# Tuning a nanobody against a plant ubiquitin-like protein

The surface covered by this nanobody consisted of a stretch of β-strands, a neighboring helix and nearby loops, with a mix of hydrophobic and charged side chains. It belonged to a ubiquitin-like domain-containing protein from Nepetoideae, and the sequence used may be just one domain of that protein. All structures and effects on binding described here were computed, and none was tested experimentally.

Target sequence: MEGRATTSGKSRLDQPLQHKTVVAIKSQDGDTAYYRVEREKKIGVLLSIYCKGRNIKKSDVTFIHDGVRIQPTKTFIQLGIKDGDEIDAMVHQNGGGYLC

Starting nanobody: QVQLVESGGGLVQAGGSLRLSCAASGRTSSLKEMGWFRQAPGKEREFVAAIDFRGDIEYYADSVKGRFTISRDNAKNTVYLQMNSLKPEDTAVYYCAATDTDGTLGKGNFTLRYWGQGTQVTVSS

Backbone model:
């Protein structure tokens, strides 16, 4: 819907867009995964899904949004994550890594 | 022990829309996510979209983000793929897939996946 003056015309089919946001997780090698998530959920669930899909332990990766390490207990709202935002995934390697 | 049946494929003009459905039956209580893959003639099967049941987290291939939306029925083991702004490059057989393991459909080990028979989507220019 264009224009913010029209409020009562939305159908129930528009609810997912109002309650969800798109976020990308981008790895150091340029691999990017796109997710749509419920804004009020804790981000830790998404981070776990990312790690499971790559057989990576959460202790071996650091997630960063806007230069700040993500606390998994925060919601997407609490982190200020907007639609289309990117999260950097920094996978730790033997003998080196990005520690906070 | 899980059966997947796709429906909703067909012929559509570029820029049009289609909605695919996938119904799961059998021992579905252990399923952790369902999703879609596609395969064009002469190409490898590629991931399209999936939804994880434990957090209703949707995830998408780069090529379909913003155009396709995966969803599921609250009470049933049925998932839908709403495909908008279709392009001729989207022409493929679309396969429903599911897993009952801790891996994910989009990445990782694919050995414990259930597959449907596929439904043809053809996008004409």

Numbering runs sequentially along each chain and follows no antibody scheme. The binder's CDR2 loop lay along the target's strand at Tyr34 to Arg36 and reached the helix at Val45 to Ile49, while CDR3 met the helix end, Lys52 to Arg54. Each variant made one change to the incumbent, the best design so far, and was compared with it.

## 1. Asp52 in CDR2

Changing aspartate 52 to glycine left predicted affinity about level, so the starting design stayed. The aspartate had rested against target Ile49, whereas glycine made no consistent contact. The binder shifted, and its Gly55 and Asp56 found hydrogen bonds to target Lys20 and Glu38, respectively, which may have offset the loss.

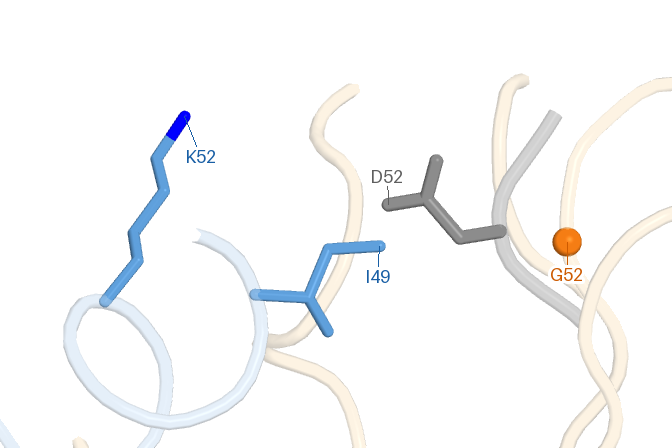
Aspartate 52 (gray, old side chain) to glycine (orange, new), with target Ile49 and Lys52 in blue. Here and below, any dashes link polar atoms that lie close in one sampled model; the text counts only contacts that most of the models share.

## 2. Ile57 in CDR2

With isoleucine 57 changed to glutamine, the variant underperformed in silico. Isoleucine had nestled among target Tyr35, Val37, Val45, Leu46 and Ile49, a hydrophobic patch between strand and helix. The variant could not be placed reliably on the target, probably because a polar amide gives up water there and gets little in return.

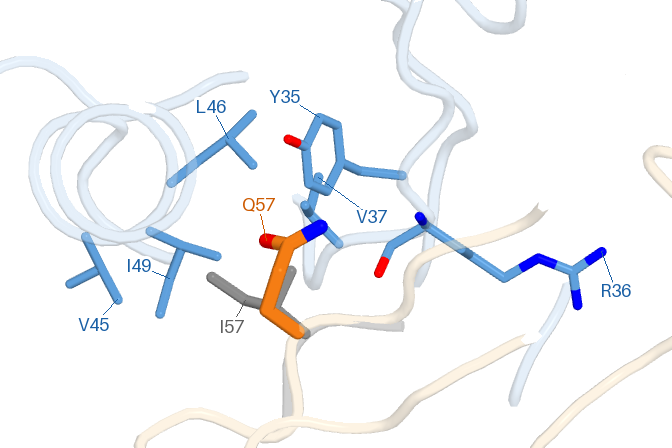
Isoleucine 57 to glutamine, overlaid on the incumbent's pose near target Tyr35, Val37, Val45, Leu46 and Ile49.

## 3. Glu58 in CDR2

Changing glutamate 58 to glutamine lowered predicted affinity. Glutamate had formed salt bridges with target Lys20 and Arg36, while its backbone hydrogen-bonded to that of Arg36. No dependable binding geometry emerged for glutamine, which has nearly the same shape, suggesting that the negative charge mattered.

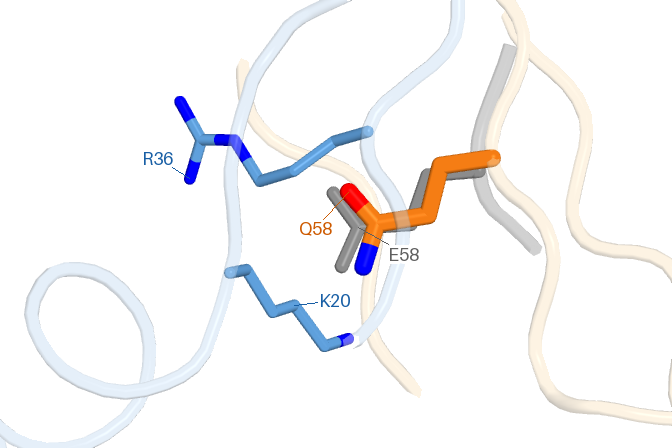
Glutamate 58 to glutamine, overlaid on the incumbent's pose beside target Lys20 and Arg36.

## 4. Ile57 in CDR2

The change of isoleucine 57 to serine underperformed in silico. The binder's placement became uncertain. Small and polar, serine would be expected to leave the hydrophobic patch around target Val37 and Leu46 largely unfilled.

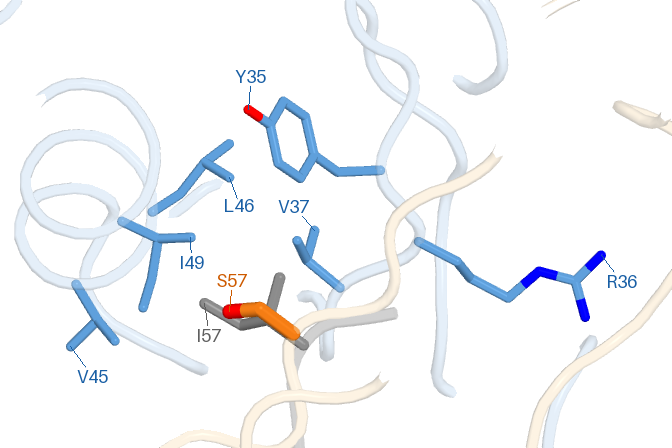
Isoleucine 57 to serine, overlaid on the incumbent's pose near target Val37, Val45, Leu46 and Ile49.

## 5. Asp102 in CDR3

Changing aspartate 102 to proline made no clear difference to predicted affinity and was not kept. Aspartate had only grazed target Lys52, and proline grazed Lys52 and Ile49. Binder Gly103 and Asp56 gained backbone hydrogen bonds to target Gly53 and Glu38, respectively, but binder Asp52 left target Ile49 and binder Ile57 left target Tyr35. Gains and losses may have cancelled.

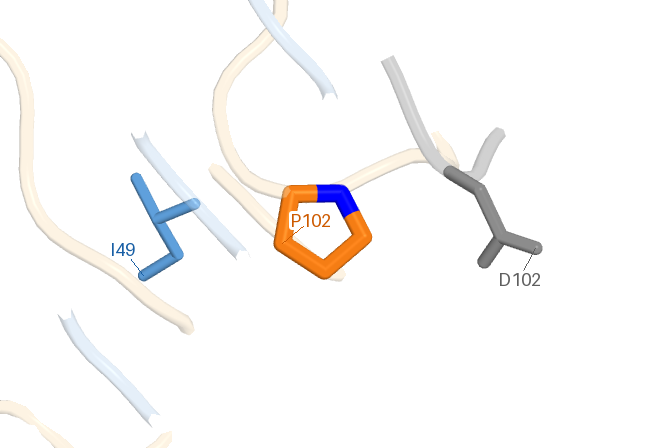
Aspartate 102 to proline near target Ile49, with the old binder overlaid on the new pose.

## 6. Asp56 in CDR2

Aspartate 56 to glutamine performed on a par with the incumbent in silico, and the incumbent stayed. The aspartate had sat near another negative charge, target Glu38. Glutamine removed that pairing but only brushed target Arg36 and Glu38, so the repulsion had apparently cost little.

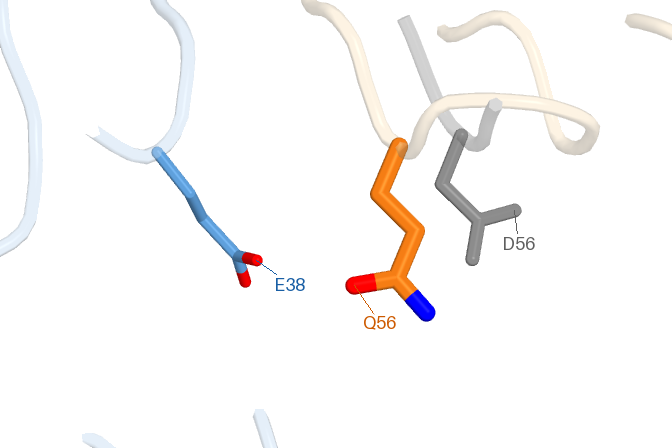
Aspartate 56 to glutamine beside target Glu38.

## 7. Glu58 in CDR2

Predicted affinity fell when glutamate 58 was changed to valine. The model offered no trustworthy arrangement of the complex. Valine suits β-strands, but its short, uncharged side chain could not replace the salt bridges to target Lys20 and Arg36.

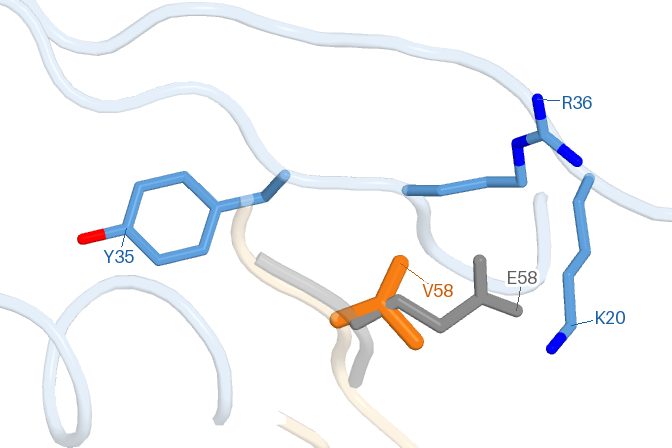
Glutamate 58 to valine, overlaid on the incumbent's pose near target Lys20, Tyr35 and Arg36.

## 8. Gly55 in CDR2

Changing glycine 55 to aspartate raised predicted affinity, and this variant became the incumbent. Glycine had made only glancing contact with target Val45. Aspartate settled against that valine and formed a salt bridge with target Lys41, while binder Asp56 gained one with target Lys20. The benefit plausibly came from pairing with positive charges at the rim of the hydrophobic patch.

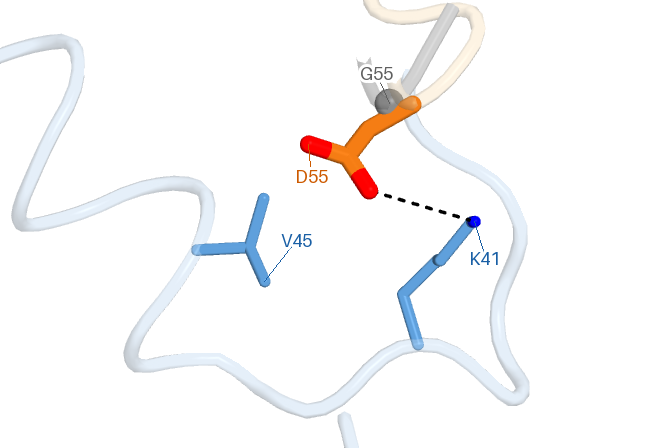
Glycine 55 to aspartate, with target Lys41 and Val45.

## 9. Ile57 in CDR2

With isoleucine 57 changed to glutamate, predicted affinity fell sharply. No reliable complex was obtained. An acid had helped at the rim, but here it would face the hydrocarbon of target Val37, Val45 and Leu46, where stripping water from a charge is expensive.

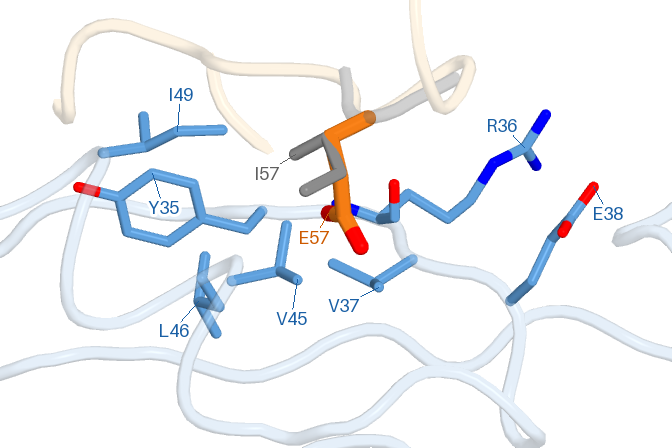
Glutamate in place of isoleucine 57, overlaid on the incumbent's pose near target Val37, Glu38, Val45 and Leu46.

## 10. Asp102 in CDR3

Aspartate 102 to proline, now alongside Asp55, outperformed the incumbent in silico and was carried forward. Like aspartate, proline scarcely reached target Lys52. Binder Thr101 came to rest against that lysine, while binder Asp56 lost its salt bridge to target Lys20. Proline may have helped by restricting the loop, but the contacts did not explain why a change that had been neutral earlier helped here.

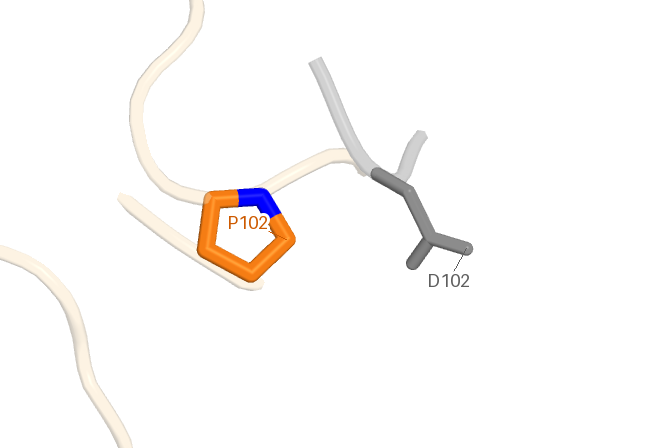
Aspartate 102 to proline, with the old binder overlaid on the new pose and no target residue near enough to draw.

## 11. Tyr59 in CDR2

Changing tyrosine 59 to glutamine raised predicted affinity substantially, giving a new incumbent. Both side chains leaned on target Tyr35, and binder Ile57 lost its contact with that residue. These contacts did not account for so large a gain. One possibility is that the bulky ring had hindered the fit against the target's strand.

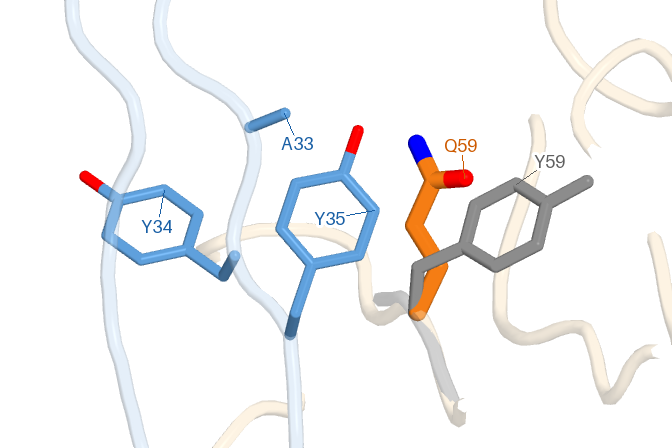
Tyrosine 59 to glutamine, facing target Ala33, Tyr34 and Tyr35.

## 12. Gly103 in CDR3

Glycine 103 to aspartate underperformed by a wide margin in silico. Glycine had lain lightly against target Ile49 and Gly53, whereas aspartate pressed on Ile49 and Lys52 without forming a salt bridge. Binder Thr101 lost target Lys52, and binder Ile57 traded target Val45 for Tyr35 and Ile49. A charge beside a hydrophobic residue, or the loss of glycine's backbone freedom, could have been responsible.

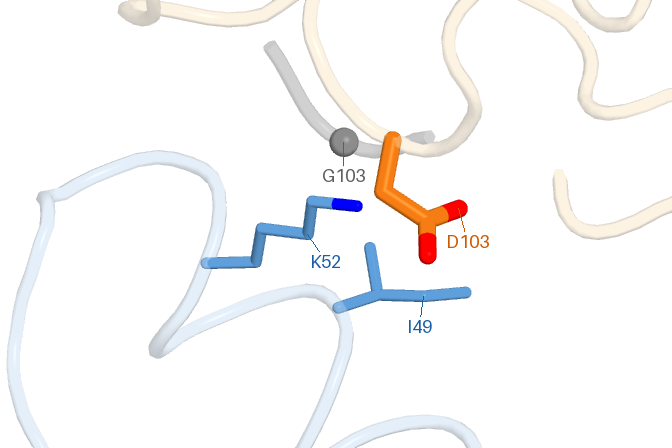
Glycine 103 to aspartate, next to target Ile49 and Lys52.

## 13. Glu58 in CDR2

Shortening glutamate 58 to aspartate caused a steep fall in predicted affinity. Aspartate kept the salt bridge and backbone hydrogen bond with target Arg36 but no longer reached Lys20. The binder shifted, breaking the salt bridge from its Asp55 to target Lys41 and the contact from its Thr101 to target Lys52. The position seemed to need glutamate's length as well as its charge.

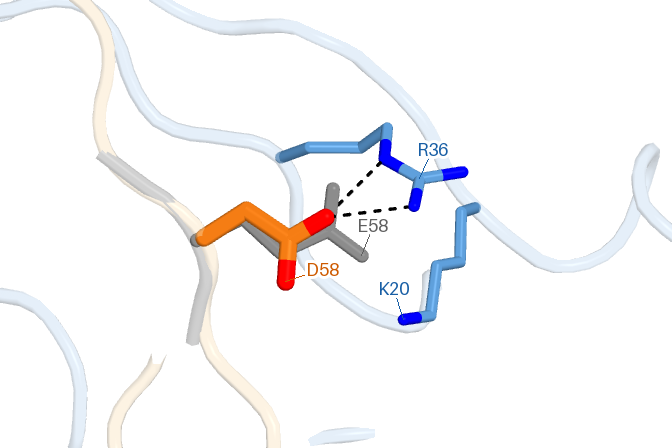
Glutamate 58 to aspartate, with target Lys20 and Arg36.

## 14. Ile57 in CDR2

Changing isoleucine 57 to threonine cut predicted affinity heavily. In this incumbent, isoleucine contacted target Val37, Val45 and Leu46, but with threonine the binder could not be positioned with any certainty. Threonine shares isoleucine's branch at the β-carbon, so its hydroxyl or smaller size was the likely problem.

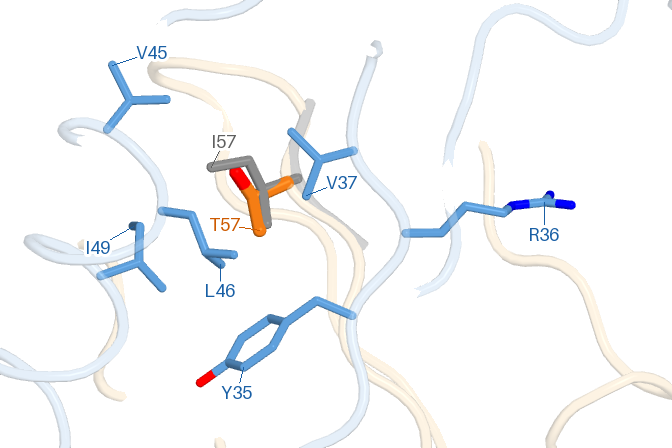
Isoleucine 57 to threonine, overlaid on the incumbent's pose near target Val37, Val45 and Leu46.

## 15. Glu58 in CDR2

The change of glutamate 58 to arginine greatly underperformed in silico. The modeled complex was too uncertain to interpret. Reversing the charge would put a positive group beside target Lys20 and Arg36, presumably turning two attractions into repulsions.

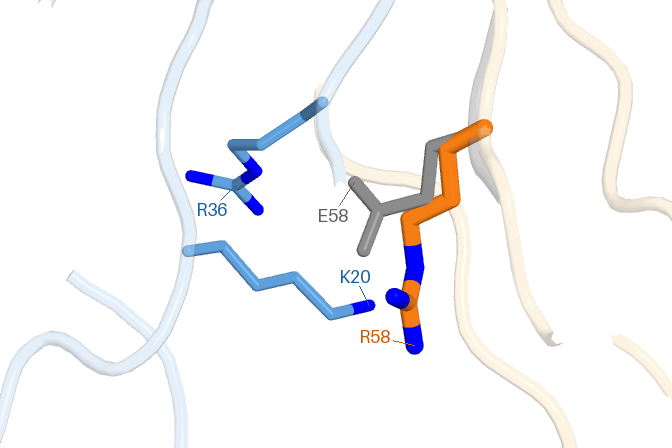
Glutamate 58 to arginine, overlaid on the incumbent's pose beside target Lys20 and Arg36.

## 16. Ile57 in CDR2

Predicted affinity held roughly steady when isoleucine 57 became valine, and isoleucine was retained. Valine kept target Val37 and touched Ile49 in place of Val45 and Leu46, while binder Asp56 lost a hydrogen bond to target Lys20. Valine is about the size of threonine, which pointed to the hydroxyl as threonine's drawback.

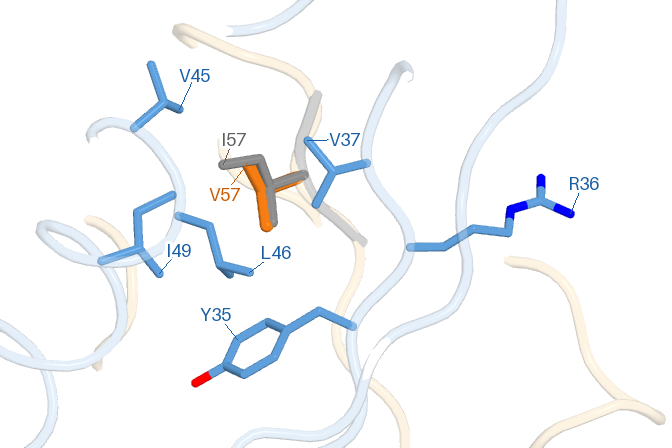
Isoleucine 57 to valine, among target Val37, Val45, Leu46 and Ile49.

## 17. Ile57 in CDR2

Changing isoleucine 57 to leucine sent predicted affinity down markedly. Leucine contacted target Tyr35, Leu46 and Ile49 but lost Val37 and Val45. Hydrophobicity alone was evidently insufficient. Leucine branches one carbon farther out than isoleucine or valine, and that shape may have kept it from seating against target Val37.

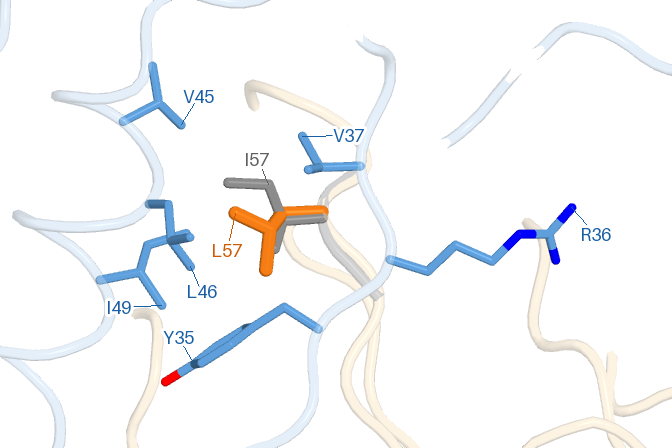
Isoleucine 57 to leucine, among target Tyr35, Val37, Val45, Leu46 and Ile49.

## 18. Thr101 in CDR3

Threonine 101 to glutamate roughly matched the incumbent in silico and was not adopted. Glutamate preserved threonine's contact with target Lys52 and added a salt bridge to it, while the binder shifted. Ion pairs compete with water, and this one may have earned no more than the rearrangement cost.

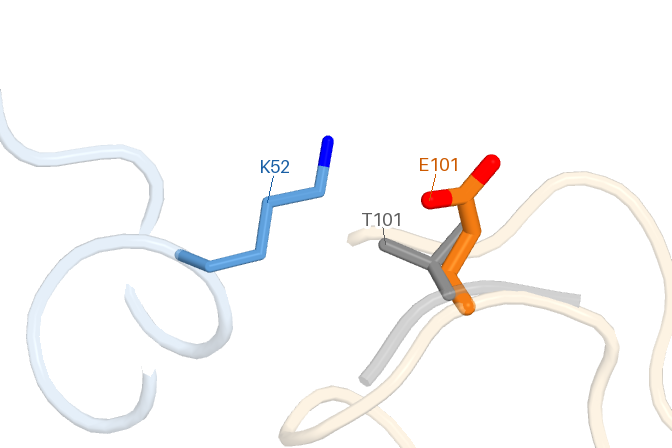
Threonine 101 to glutamate beside target Lys52.

## 19. Gln59 in CDR2

Changing glutamine 59 to alanine left predicted affinity essentially unchanged, so glutamine stayed. Alanine still touched target Tyr35. Binder Leu105 gained contacts with target Tyr35 and Ile49, while binder Ile57 lost target Val45 and binder Thr101 lost target Lys52. The amide thus seemed dispensable, suggesting that the earlier gain came mainly from removing tyrosine.

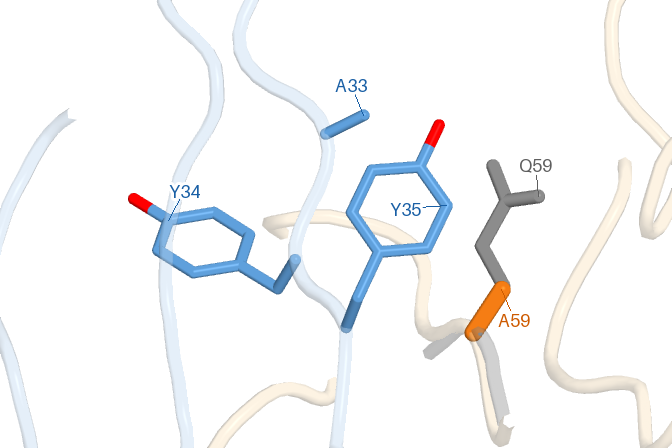
Glutamine 59 to alanine, facing target Ala33, Tyr34 and Tyr35.

## The final design

The best design overall was variant 11, which combined glycine 55 to aspartate, aspartate 102 to proline and tyrosine 59 to glutamine. It far outperformed the starting nanobody in silico, and its interface was modeled with confidence.

Final nanobody: QVQLVESGGGLVQAGGSLRLSCAASGRTSSLKEMGWFRQAPGKEREFVAAIDFRDDIEQYADSVKGRFTISRDNAKNTVYLQMNSLKPEDTAVYYCAATDTPGTLGKGNFTLRYWGQGTQVTVSS

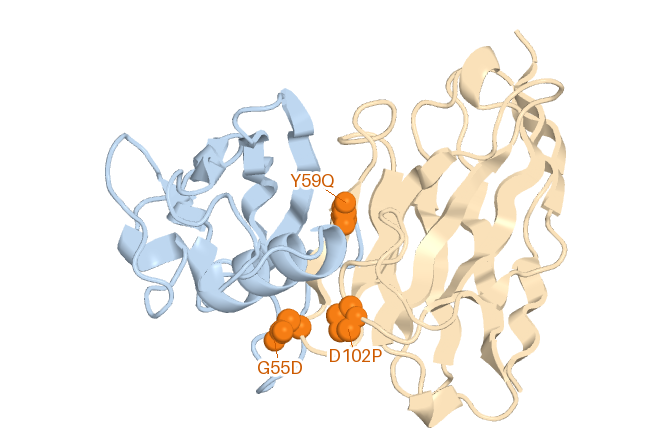
The final complex, with the target in pale blue, the binder in pale orange and side chains that differ from the start as orange spheres.

## What this target wants from a binder

The predictions favored an interface centered on two adjacent CDR2 residues. Binder position 57 needed a hydrophobic, β-branched side chain, isoleucine or valine, for the patch around target Val37. Position 58 needed glutamate, which reached both target Lys20 and Arg36. Backbone hydrogen bonds from binder Glu58 and Tyr60 to target Arg36 and Tyr34 aligned this segment with the target's strand.

Around that core, the models preferred aspartate at binder position 55 to pair with target Lys41, and glutamine or alanine over tyrosine at 59. In CDR3 they favored keeping glycine at 103 and, once Asp55 was present, proline at 102. The changes tried at 52, 56 and 101 made little predicted difference.

The changes to avoid, by these predictions, were polar residues, charged residues or leucine at binder position 57, a shorter, neutral or positive side chain at 58, and aspartate at 103.